# Substitutions in a nanobody against a Plectus sambesii fibronectin type I domain protein

The target was the abnormal cell migration protein 18-like fibronectin type I domain-containing protein of Plectus sambesii.

Target sequence: MHVYALVLLILTLPFAQTCKADGKTYKDGEEWEPNAQFVMNCTIDGKTGWHTNIVACLTETKKRVKVNETITEGESEYTCASGPTGGAYLKIKTKVAVDTTQG

Starting nanobody (VHH), numbered sequentially along the chain: EVQLVESGGGLVQPGGSLRLSCAASGRTSSIIVQAWFRQAPGQEREFVAGIIIQFSLPLYADSVRGRFTNSRDNSKNTLYLQMNSLRAEDTAVYYCAAAEEVIIGLHSVPVEYDYWGQGTLVTVSS

Predicted complex (target, then binder):
Amino acid sequence: MHVYALVLLILTLPFAQTCKADGKTYKDGEEWEPNAQFVMNCTIDGKTGWHTNIVACLTETKKRVKVNETITEGESEYTCASGPTGGAYLKIKTKVAVDTTQG
Amino acid sequence: EVQLVESGGGLVQPGGSLRLSCAASGRTSSIIVQAWFRQAPGQEREFVAGIIIQFSLPLYADSVRGRFTNSRDNSKNTLYLQMNSLRAEDTAVYYCAAAEEVIIGLHSVPVEYDYWGQGTLVTVSS
Repeated sequence: MHVYALVLLILTLPFAQTCKADGKTYKDGEEWEPNAQFVMNCTIDGKTGWHTNIVACLTETKKRVKVNETITEGESEYTCASGPTGGAYLKIKTKVAVDTTQG
Repeated sequence: EVQLVESGGGLVQPGGSLRLSCAASGRTSSIIVQAWFRQAPGQEREFVAGIIIQFSLPLYADSVRGRFTNSRDNSKNTLYLQMNSLRAEDTAVYYCAAAEEVIIGLHSVPVEYDYWGQGTLVTVSS
């Protein structure tokens, strides 16, 4: 009775969902770097299942730029922008020189 | 303003090698991408190879992958193109280009180029 009931209880436990990306699996809330430019995370939604999202871009020195933020590092501005299809992009341009003379 | 000056073009036999140089001058701290394009007679200009300077990230057209290698000396603001196993179809004027902005996606790197050199001719002929 007790041994059979314990086996049945184990067999009825729900499966934990994981995210799949690039041949790997990730747990809910886990973050990783698919390349040198982005940070992704895994989110699990009981209604829609698993989702992978870009949550930050990375500078050359691995400093995080949150989505929709801009930072300056060295001579460059790094903008982590959300795209129209729900992805994110890393925009890099040279920061504008500050003109301190006023006329 | 950025000026780009290509050099190293010439006549070479099929299977041969050539090394191109593109020296950047002027406001060189403003460039984020430096790249090579080529244009054969009667053809549209096409991308060959490039580099995203901040990440030292090389990009190659499929037609040259494995045969051409680009590299950059950041202290000299000079992009190099080592062209090996040259073919008659590689005959073209090679142009250097630079951009002050790049947009890096997870799977694509679209670039609009702001500056162009005047080109250097590469002829591959027996």

All structures and outcomes here were computed, by predicting each complex and assessing its interface, and none was measured.

## I103M/I104R

The CDR3 mutant I103M/I104R was a far poorer predicted binder than the starting design, which remained the incumbent. Binder I103 had rested against target Y89 and K91, while I104 had contacted target Q37 and L90 and paired its backbone with L90. The mutant could not be placed reliably on the target. Losing branched hydrophobic side chains along this strand may explain why, though neither substitution was tested alone.

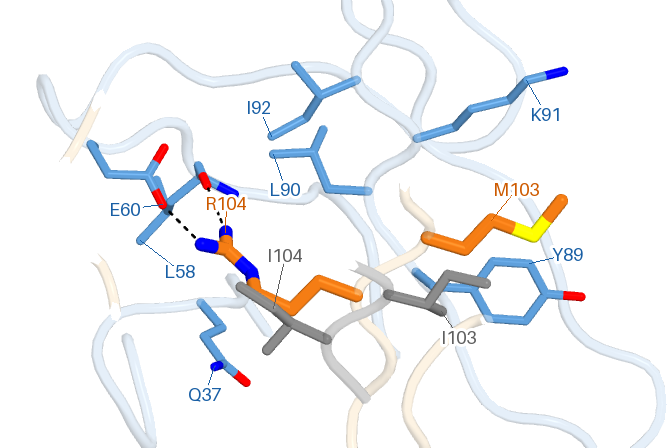
I103M/I104R near target Q37, Y89, L90 and K91, with old side chains in gray, new ones in orange and target residues in blue. These views use one predicted model apiece and draw its polar contacts as dashes; the description keeps to bonds found in a majority of the models.

## H107D

Predicted binding was essentially unchanged by H107D in CDR3. Neither histidine nor aspartate held a persistent contact with the target, which probably made the new charge easy to tolerate. Binder L106 gained packing against target I54, but the incumbent stayed.

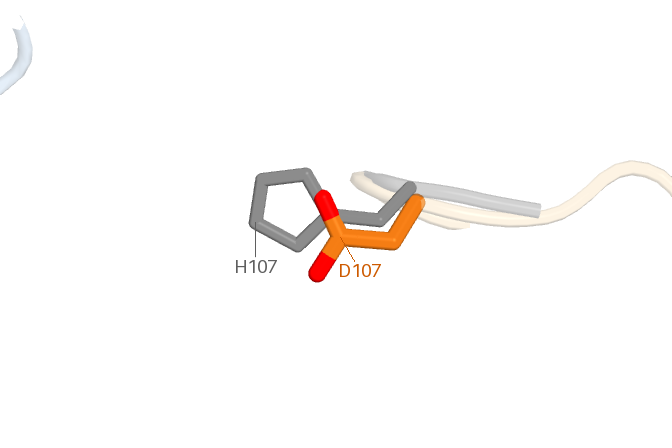
H107D, with no target residue near enough to draw.

## S29F/V102S

S29F/V102S had a negative predicted effect and was dropped. In CDR1, position 29 only grazed the target with either side chain. In CDR3, serine kept the backbone hydrogen bond to target I92 but lost valine's packing against that residue. This hydrophobic loss seemed the likelier cause, although S29F could have contributed.

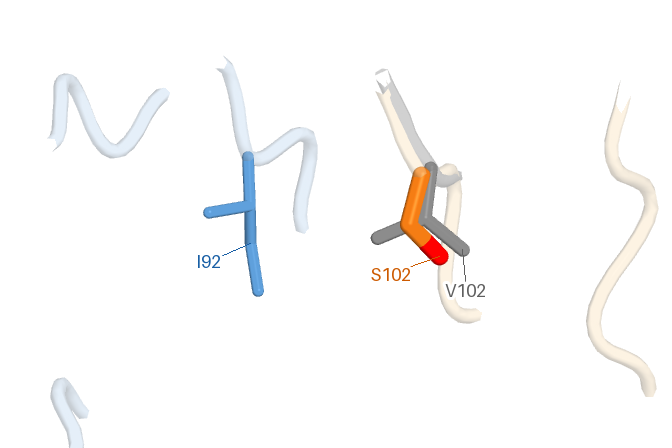
V102S beside target I92.

## S56G

The CDR2 substitution S56G was about neutral for predicted binding and was not kept. Position 56 had no lasting target contact before or after, so the serine hydroxyl appeared dispensable.

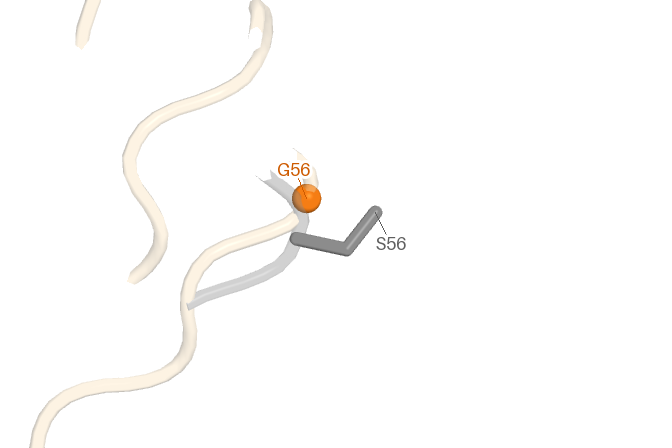
S56G, with no target residue within drawing range.

## I32W/V102E

With I32W/V102E, the modelled interface deteriorated sharply. Binder I32 in CDR1 had lain against target I92 and K93, and binder V102 had also covered I92. No dependable binding arrangement emerged for the mutant. A bulky indole and a carboxylate could each be hard to accommodate around the same hydrophobic residue, but their effects were not separated.

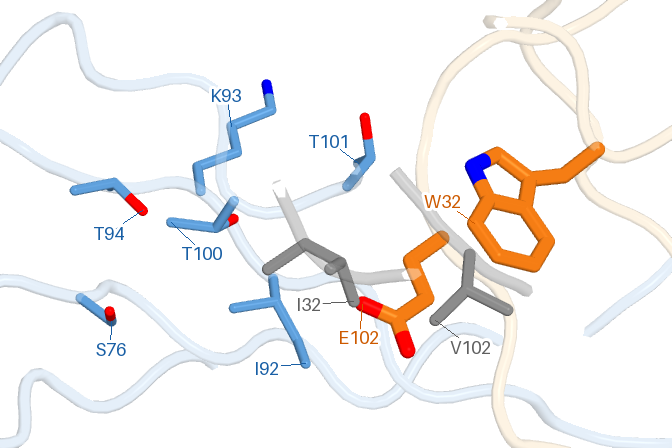
I32W/V102E near target S76, I92, K93 and T94.

## S30G/I103V

S30G/I103V was expected to bind about as well as the incumbent and did not replace it. Glycine in CDR1 preserved the backbone hydrogen bond to target T94 while giving up serine's packing there. Valine in CDR3 still reached target Y89, though no longer K91. Some trimming was apparently tolerable at both positions.

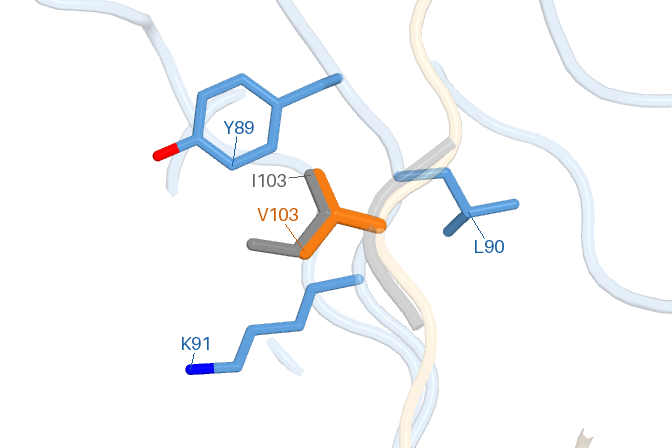
I103V alongside target Y89, L90 and K91.

## I52V/Q54N

Predicted binding was stronger with I52V/Q54N, and this CDR2 mutant became the incumbent. Binder Q54 had only brushed target E60, S76 and Y78, whereas N54 formed hydrogen bonds with S76 and Y78. The shorter side chain probably placed its amide better for these polar partners. Position 52 made no stable contact in either form, which pointed to Q54N without isolating it. The gain came even though binder I104 lost its packing against target L90.

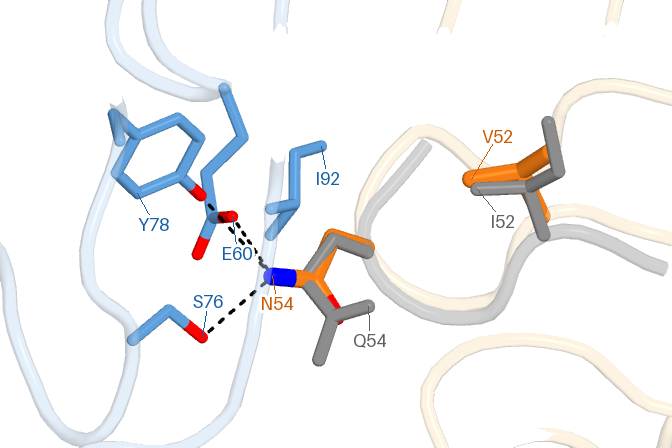
I52V/Q54N with target E60, S76, Y78 and I92.

## V102H

On the new incumbent, V102H had a strongly negative predicted effect. Valine had combined backbone pairing with side-chain packing at target I92, and histidine left the nanobody without a reliable placement. Its larger, polar ring presumably fitted this hydrophobic contact poorly.

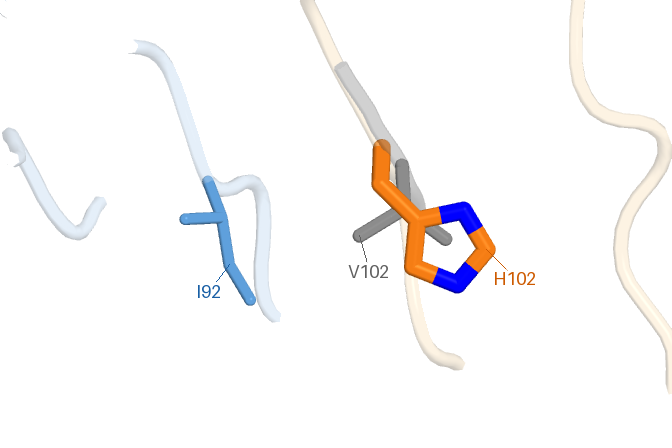
V102H next to target I92.

## R27H/V102I

R27H/V102I was a poorer predicted binder than the incumbent. In CDR1, R27 had lacked a stable contact and H27 merely skimmed target T101. Binder I102 retained both the hydrogen bond and the packing with target I92, while binder F55 lost contact with target A36. The extra carbon at 102 may have nudged neighbouring loops, but the contacts did not settle which substitution mattered.

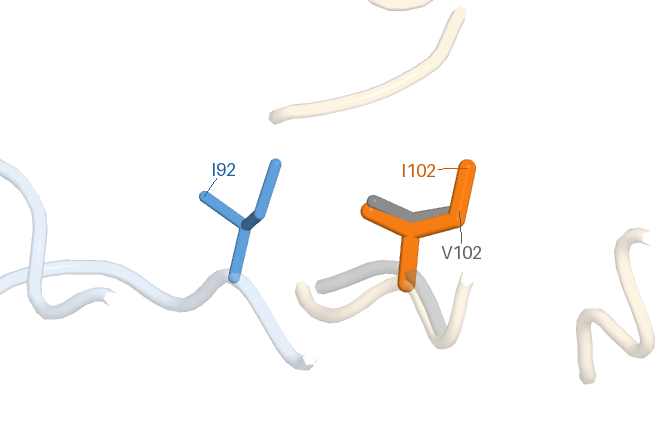
V102I and target I92.

## V102P

Predicted binding was much weaker with V102P, and the position of the nanobody became uncertain. Valine had made a backbone hydrogen bond with target I92 as well as packing against it. Proline has no amide hydrogen and restricts backbone angles, so it probably disrupted the pairing between CDR3 and the target strand.

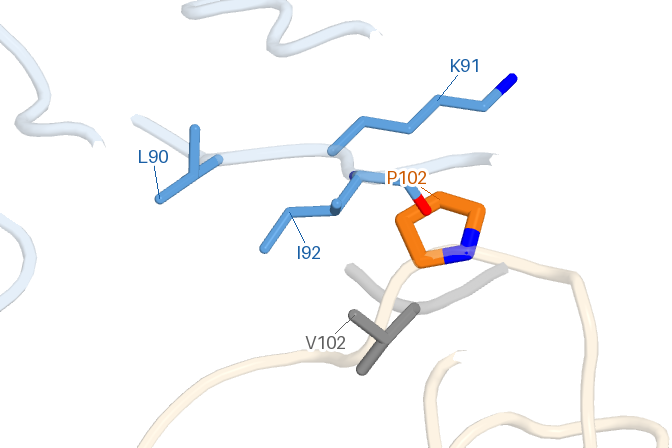
V102P laid onto the earlier design's pose, beside target L90, K91 and I92.

## N54Y/L106V

The modelled interface deteriorated greatly under N54Y/L106V. In the incumbent, N54 had hydrogen-bonded to target S76 and Y78, and L106 in CDR3 had leaned on target F38. The mutant yielded no trustworthy complex. Tyrosine may have been too large for the asparagine site, or valine too short to replace leucine, or both.

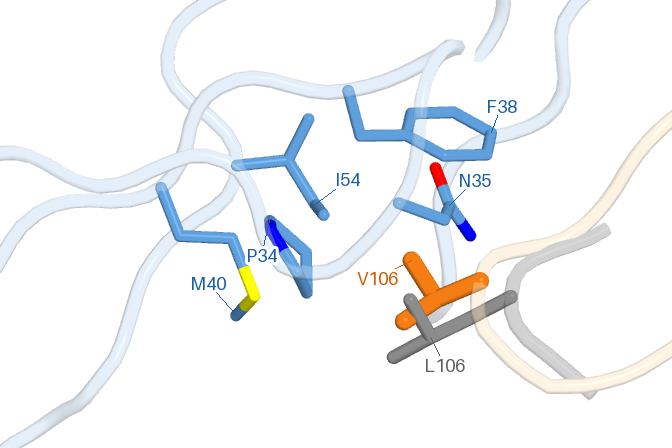
L106V near target P34, F38, M40 and I54.

## L57H

The CDR2 mutant L57H was expected to be a weaker binder. Position 57 itself only exchanged a glancing contact with target Q37 for one with A36. Nearby, however, binder N54 lost its hydrogen bond to target Y78, and binder F55 lost its packing against target L90. This suggested that a peripheral residue could affect how the whole loop was seated.

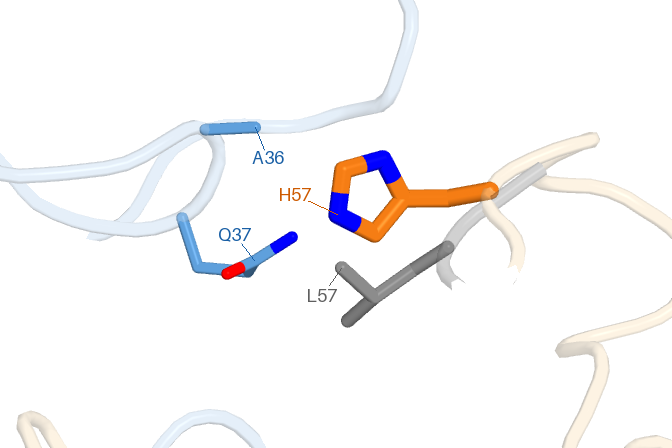
L57H beside target A36 and Q37.

## R27I

R27I made no appreciable difference to predicted binding and was not carried forward. Isoleucine packed against V98 in a target loop, whereas arginine had held no regular contact. An added hydrophobic contact was thus not enough by itself to improve the design.

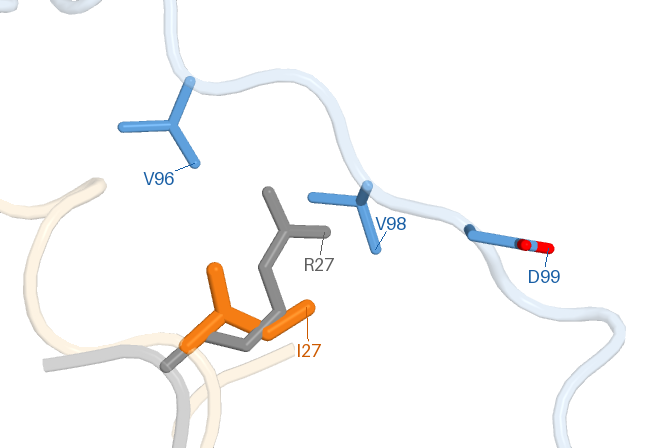
R27I near target V96, V98 and D99.

## F55Y/E100D

The predicted effect of F55Y/E100D was negative. Binder F55 in CDR2 had nestled among target A36, Q37, T59, E60, Y78, L90 and I92. Tyrosine added a hydrogen bond to the backbone of target L58 but lost A36 and L90, perhaps because accommodating the hydroxyl shifted the ring. Position 100 in CDR3 stayed marginal to the interface, although an effect of E100D could not be excluded.

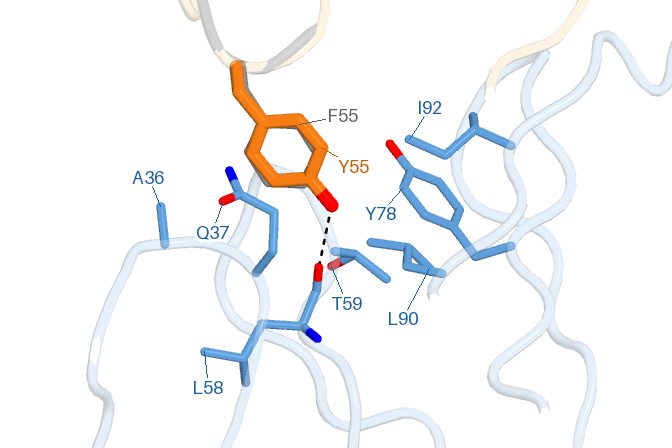
F55Y among target A36, Q37, L58, Y78, L90 and I92.

## F55D

F55D gave a far poorer predicted binder. All the packing of the phenyl ring disappeared, and the new carboxylate sat close to the like charge of target E60. Binder N54 also lost its hydrogen bond to target Y78. Vacating a largely hydrophobic site while adding repulsion plausibly accounted for the size of the loss.

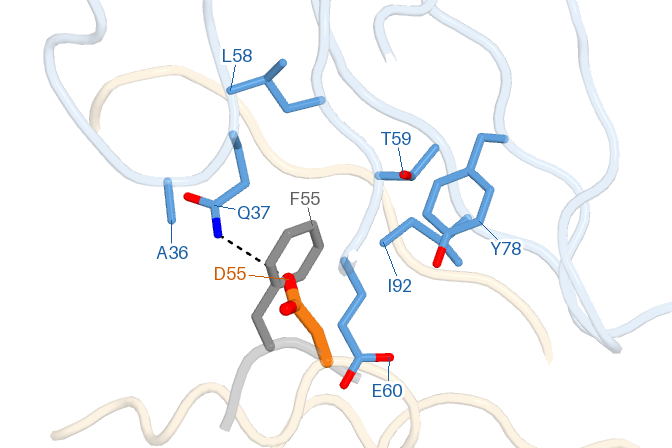
F55D with target Q37, T59, E60, Y78 and I92.

## E100P/E101R

With E100P/E101R in CDR3, predicted binding was far weaker. Binder E101 had formed a salt bridge with target K91, and arginine kept only the packing against target K93. Binder N54 lost its hydrogen bond to target S76 as well. A new backbone hydrogen bond between P100 and target T94, and renewed packing of I104 against target L90, did not compensate. Charge reversal beside these lysines was a plausible cause, though proline may have shared the responsibility.

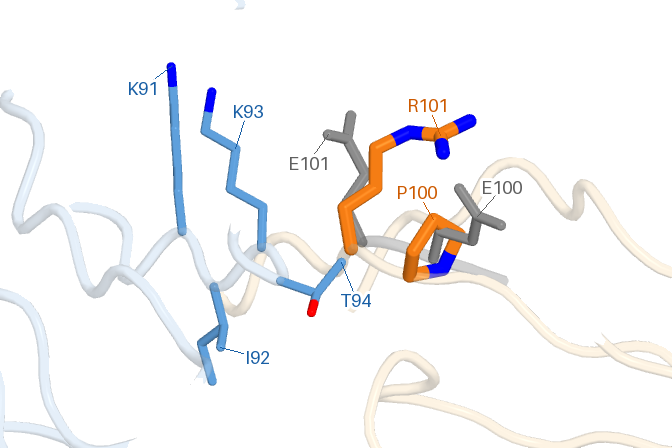
E100P/E101R along target K91, I92, K93 and T94.

## P58L

The modelled interface improved with P58L, which joined I52V/Q54N in the incumbent. Neither proline nor leucine at this CDR2 position made sustained contact with the target. Instead, binder N54 gained packing against target I92 and binder F55 gained a backbone hydrogen bond to target E60, while binder I103 lost its packing against target K91. Removing the proline constraint may have let CDR2 settle more closely into its site.

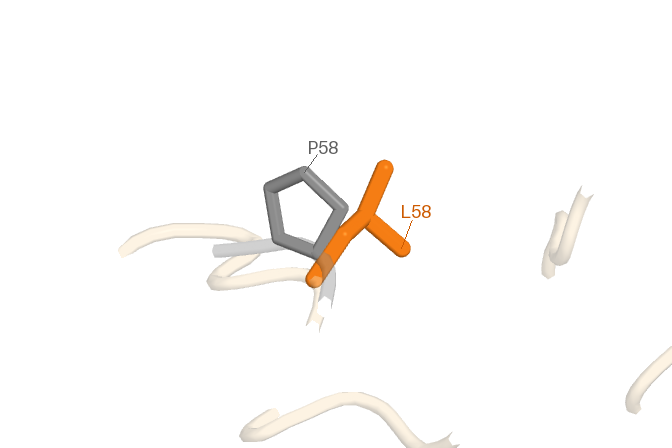
P58L, with no target residue close enough to show.

## F55R/E101P

F55R/E101P was expected to be a much weaker binder, and its placement on the target was unresolved. The substitutions removed both the well-packed ring at binder position 55 and the carboxylate that had paired with target K91. Proline also restricted the backbone next to binder V102. Any of these changes could have contributed.

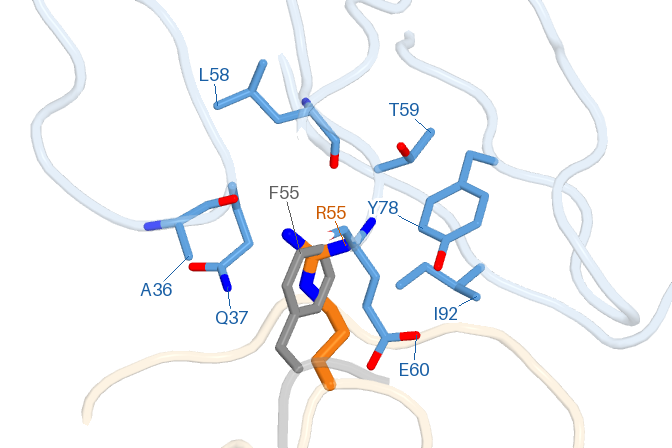
F55R laid onto the earlier design's pose, among target Q37, T59, E60, Y78 and I92.

## E100L/G105Y

E100L/G105Y had a positive predicted effect, and both CDR3 substitutions were kept. Binder G105 had only lightly met target F38 and Y89, whereas tyrosine packed against Y89. Binder I103 regained target K91, and binder I104 picked up target F38. Leucine at 100, like glutamate, just grazed target I92, K93 and T94. The new aromatic contact was the more evident explanation, but G105Y was never tested alone.

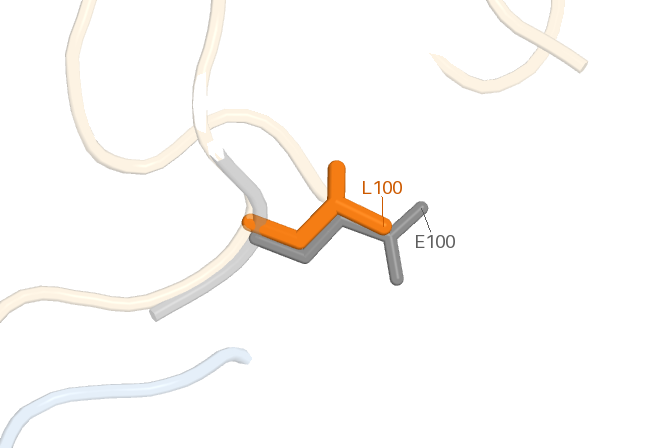
E100L, with no target residue near enough to appear.

## The final design: I52V/Q54N/P58L/E100L/G105Y

The best design overall carried I52V/Q54N/P58L/E100L/G105Y. It was a far better predicted binder than the starting nanobody, and its interface was modelled with confidence.

Final sequence: EVQLVESGGGLVQPGGSLRLSCAASGRTSSIIVQAWFRQAPGQEREFVAGIVINFSLLLYADSVRGRFTNSRDNSKNTLYLQMNSLRAEDTAVYYCAAALEVIIYLHSVPVEYDYWGQGTLVTVSS

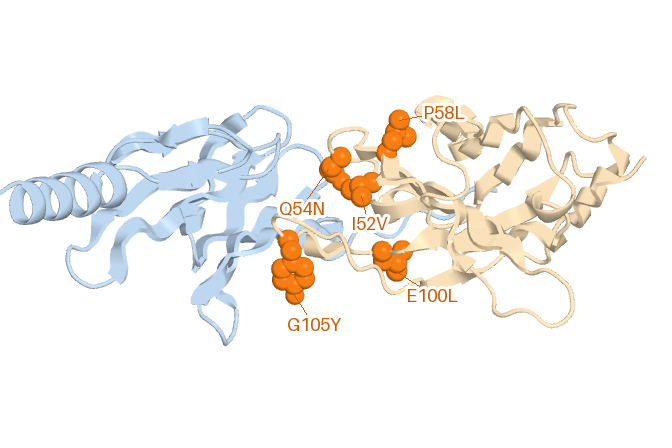
The whole final complex, with the target in pale blue, the binder in pale orange and side chains that differ from the start as orange spheres.

## What this target wants from a binder

The predictions favored a CDR3 lying along the target strand from Y89 to T94, with binder V102 and I104 pairing their backbones with target I92 and L90. Position 102 appeared to need a small hydrophobic side chain, since every mutant that replaced valine fared worse, although only histidine and proline were tested alone. An acidic residue at binder 101 suited target K91, and isoleucine or valine at 103 suited target Y89. In the final model, binder Y105 also covered Y89, and binder L106 reached target P34 and M40.

In CDR2, the predictions favored phenylalanine at 55, packed among target A36, Y78, L90 and I92, and a short amide at 54 for target S76 and Y78. Leucine was preferred to histidine at binder 57 and to proline at 58, apparently through the seating of the loop. CDR1 contributed backbone hydrogen bonds from S29 and S30 to target T94, along with packing from I32 against target I92 and K93.

The models argued against a negative charge at binder 55, near target E60, and against proline or a bulky polar residue at 102. With less certainty, because the substitutions came in pairs, they also disfavored tyrosine or arginine at 55, large aromatics at 32 and 54, arginine at 104, and giving up the glutamate at 101.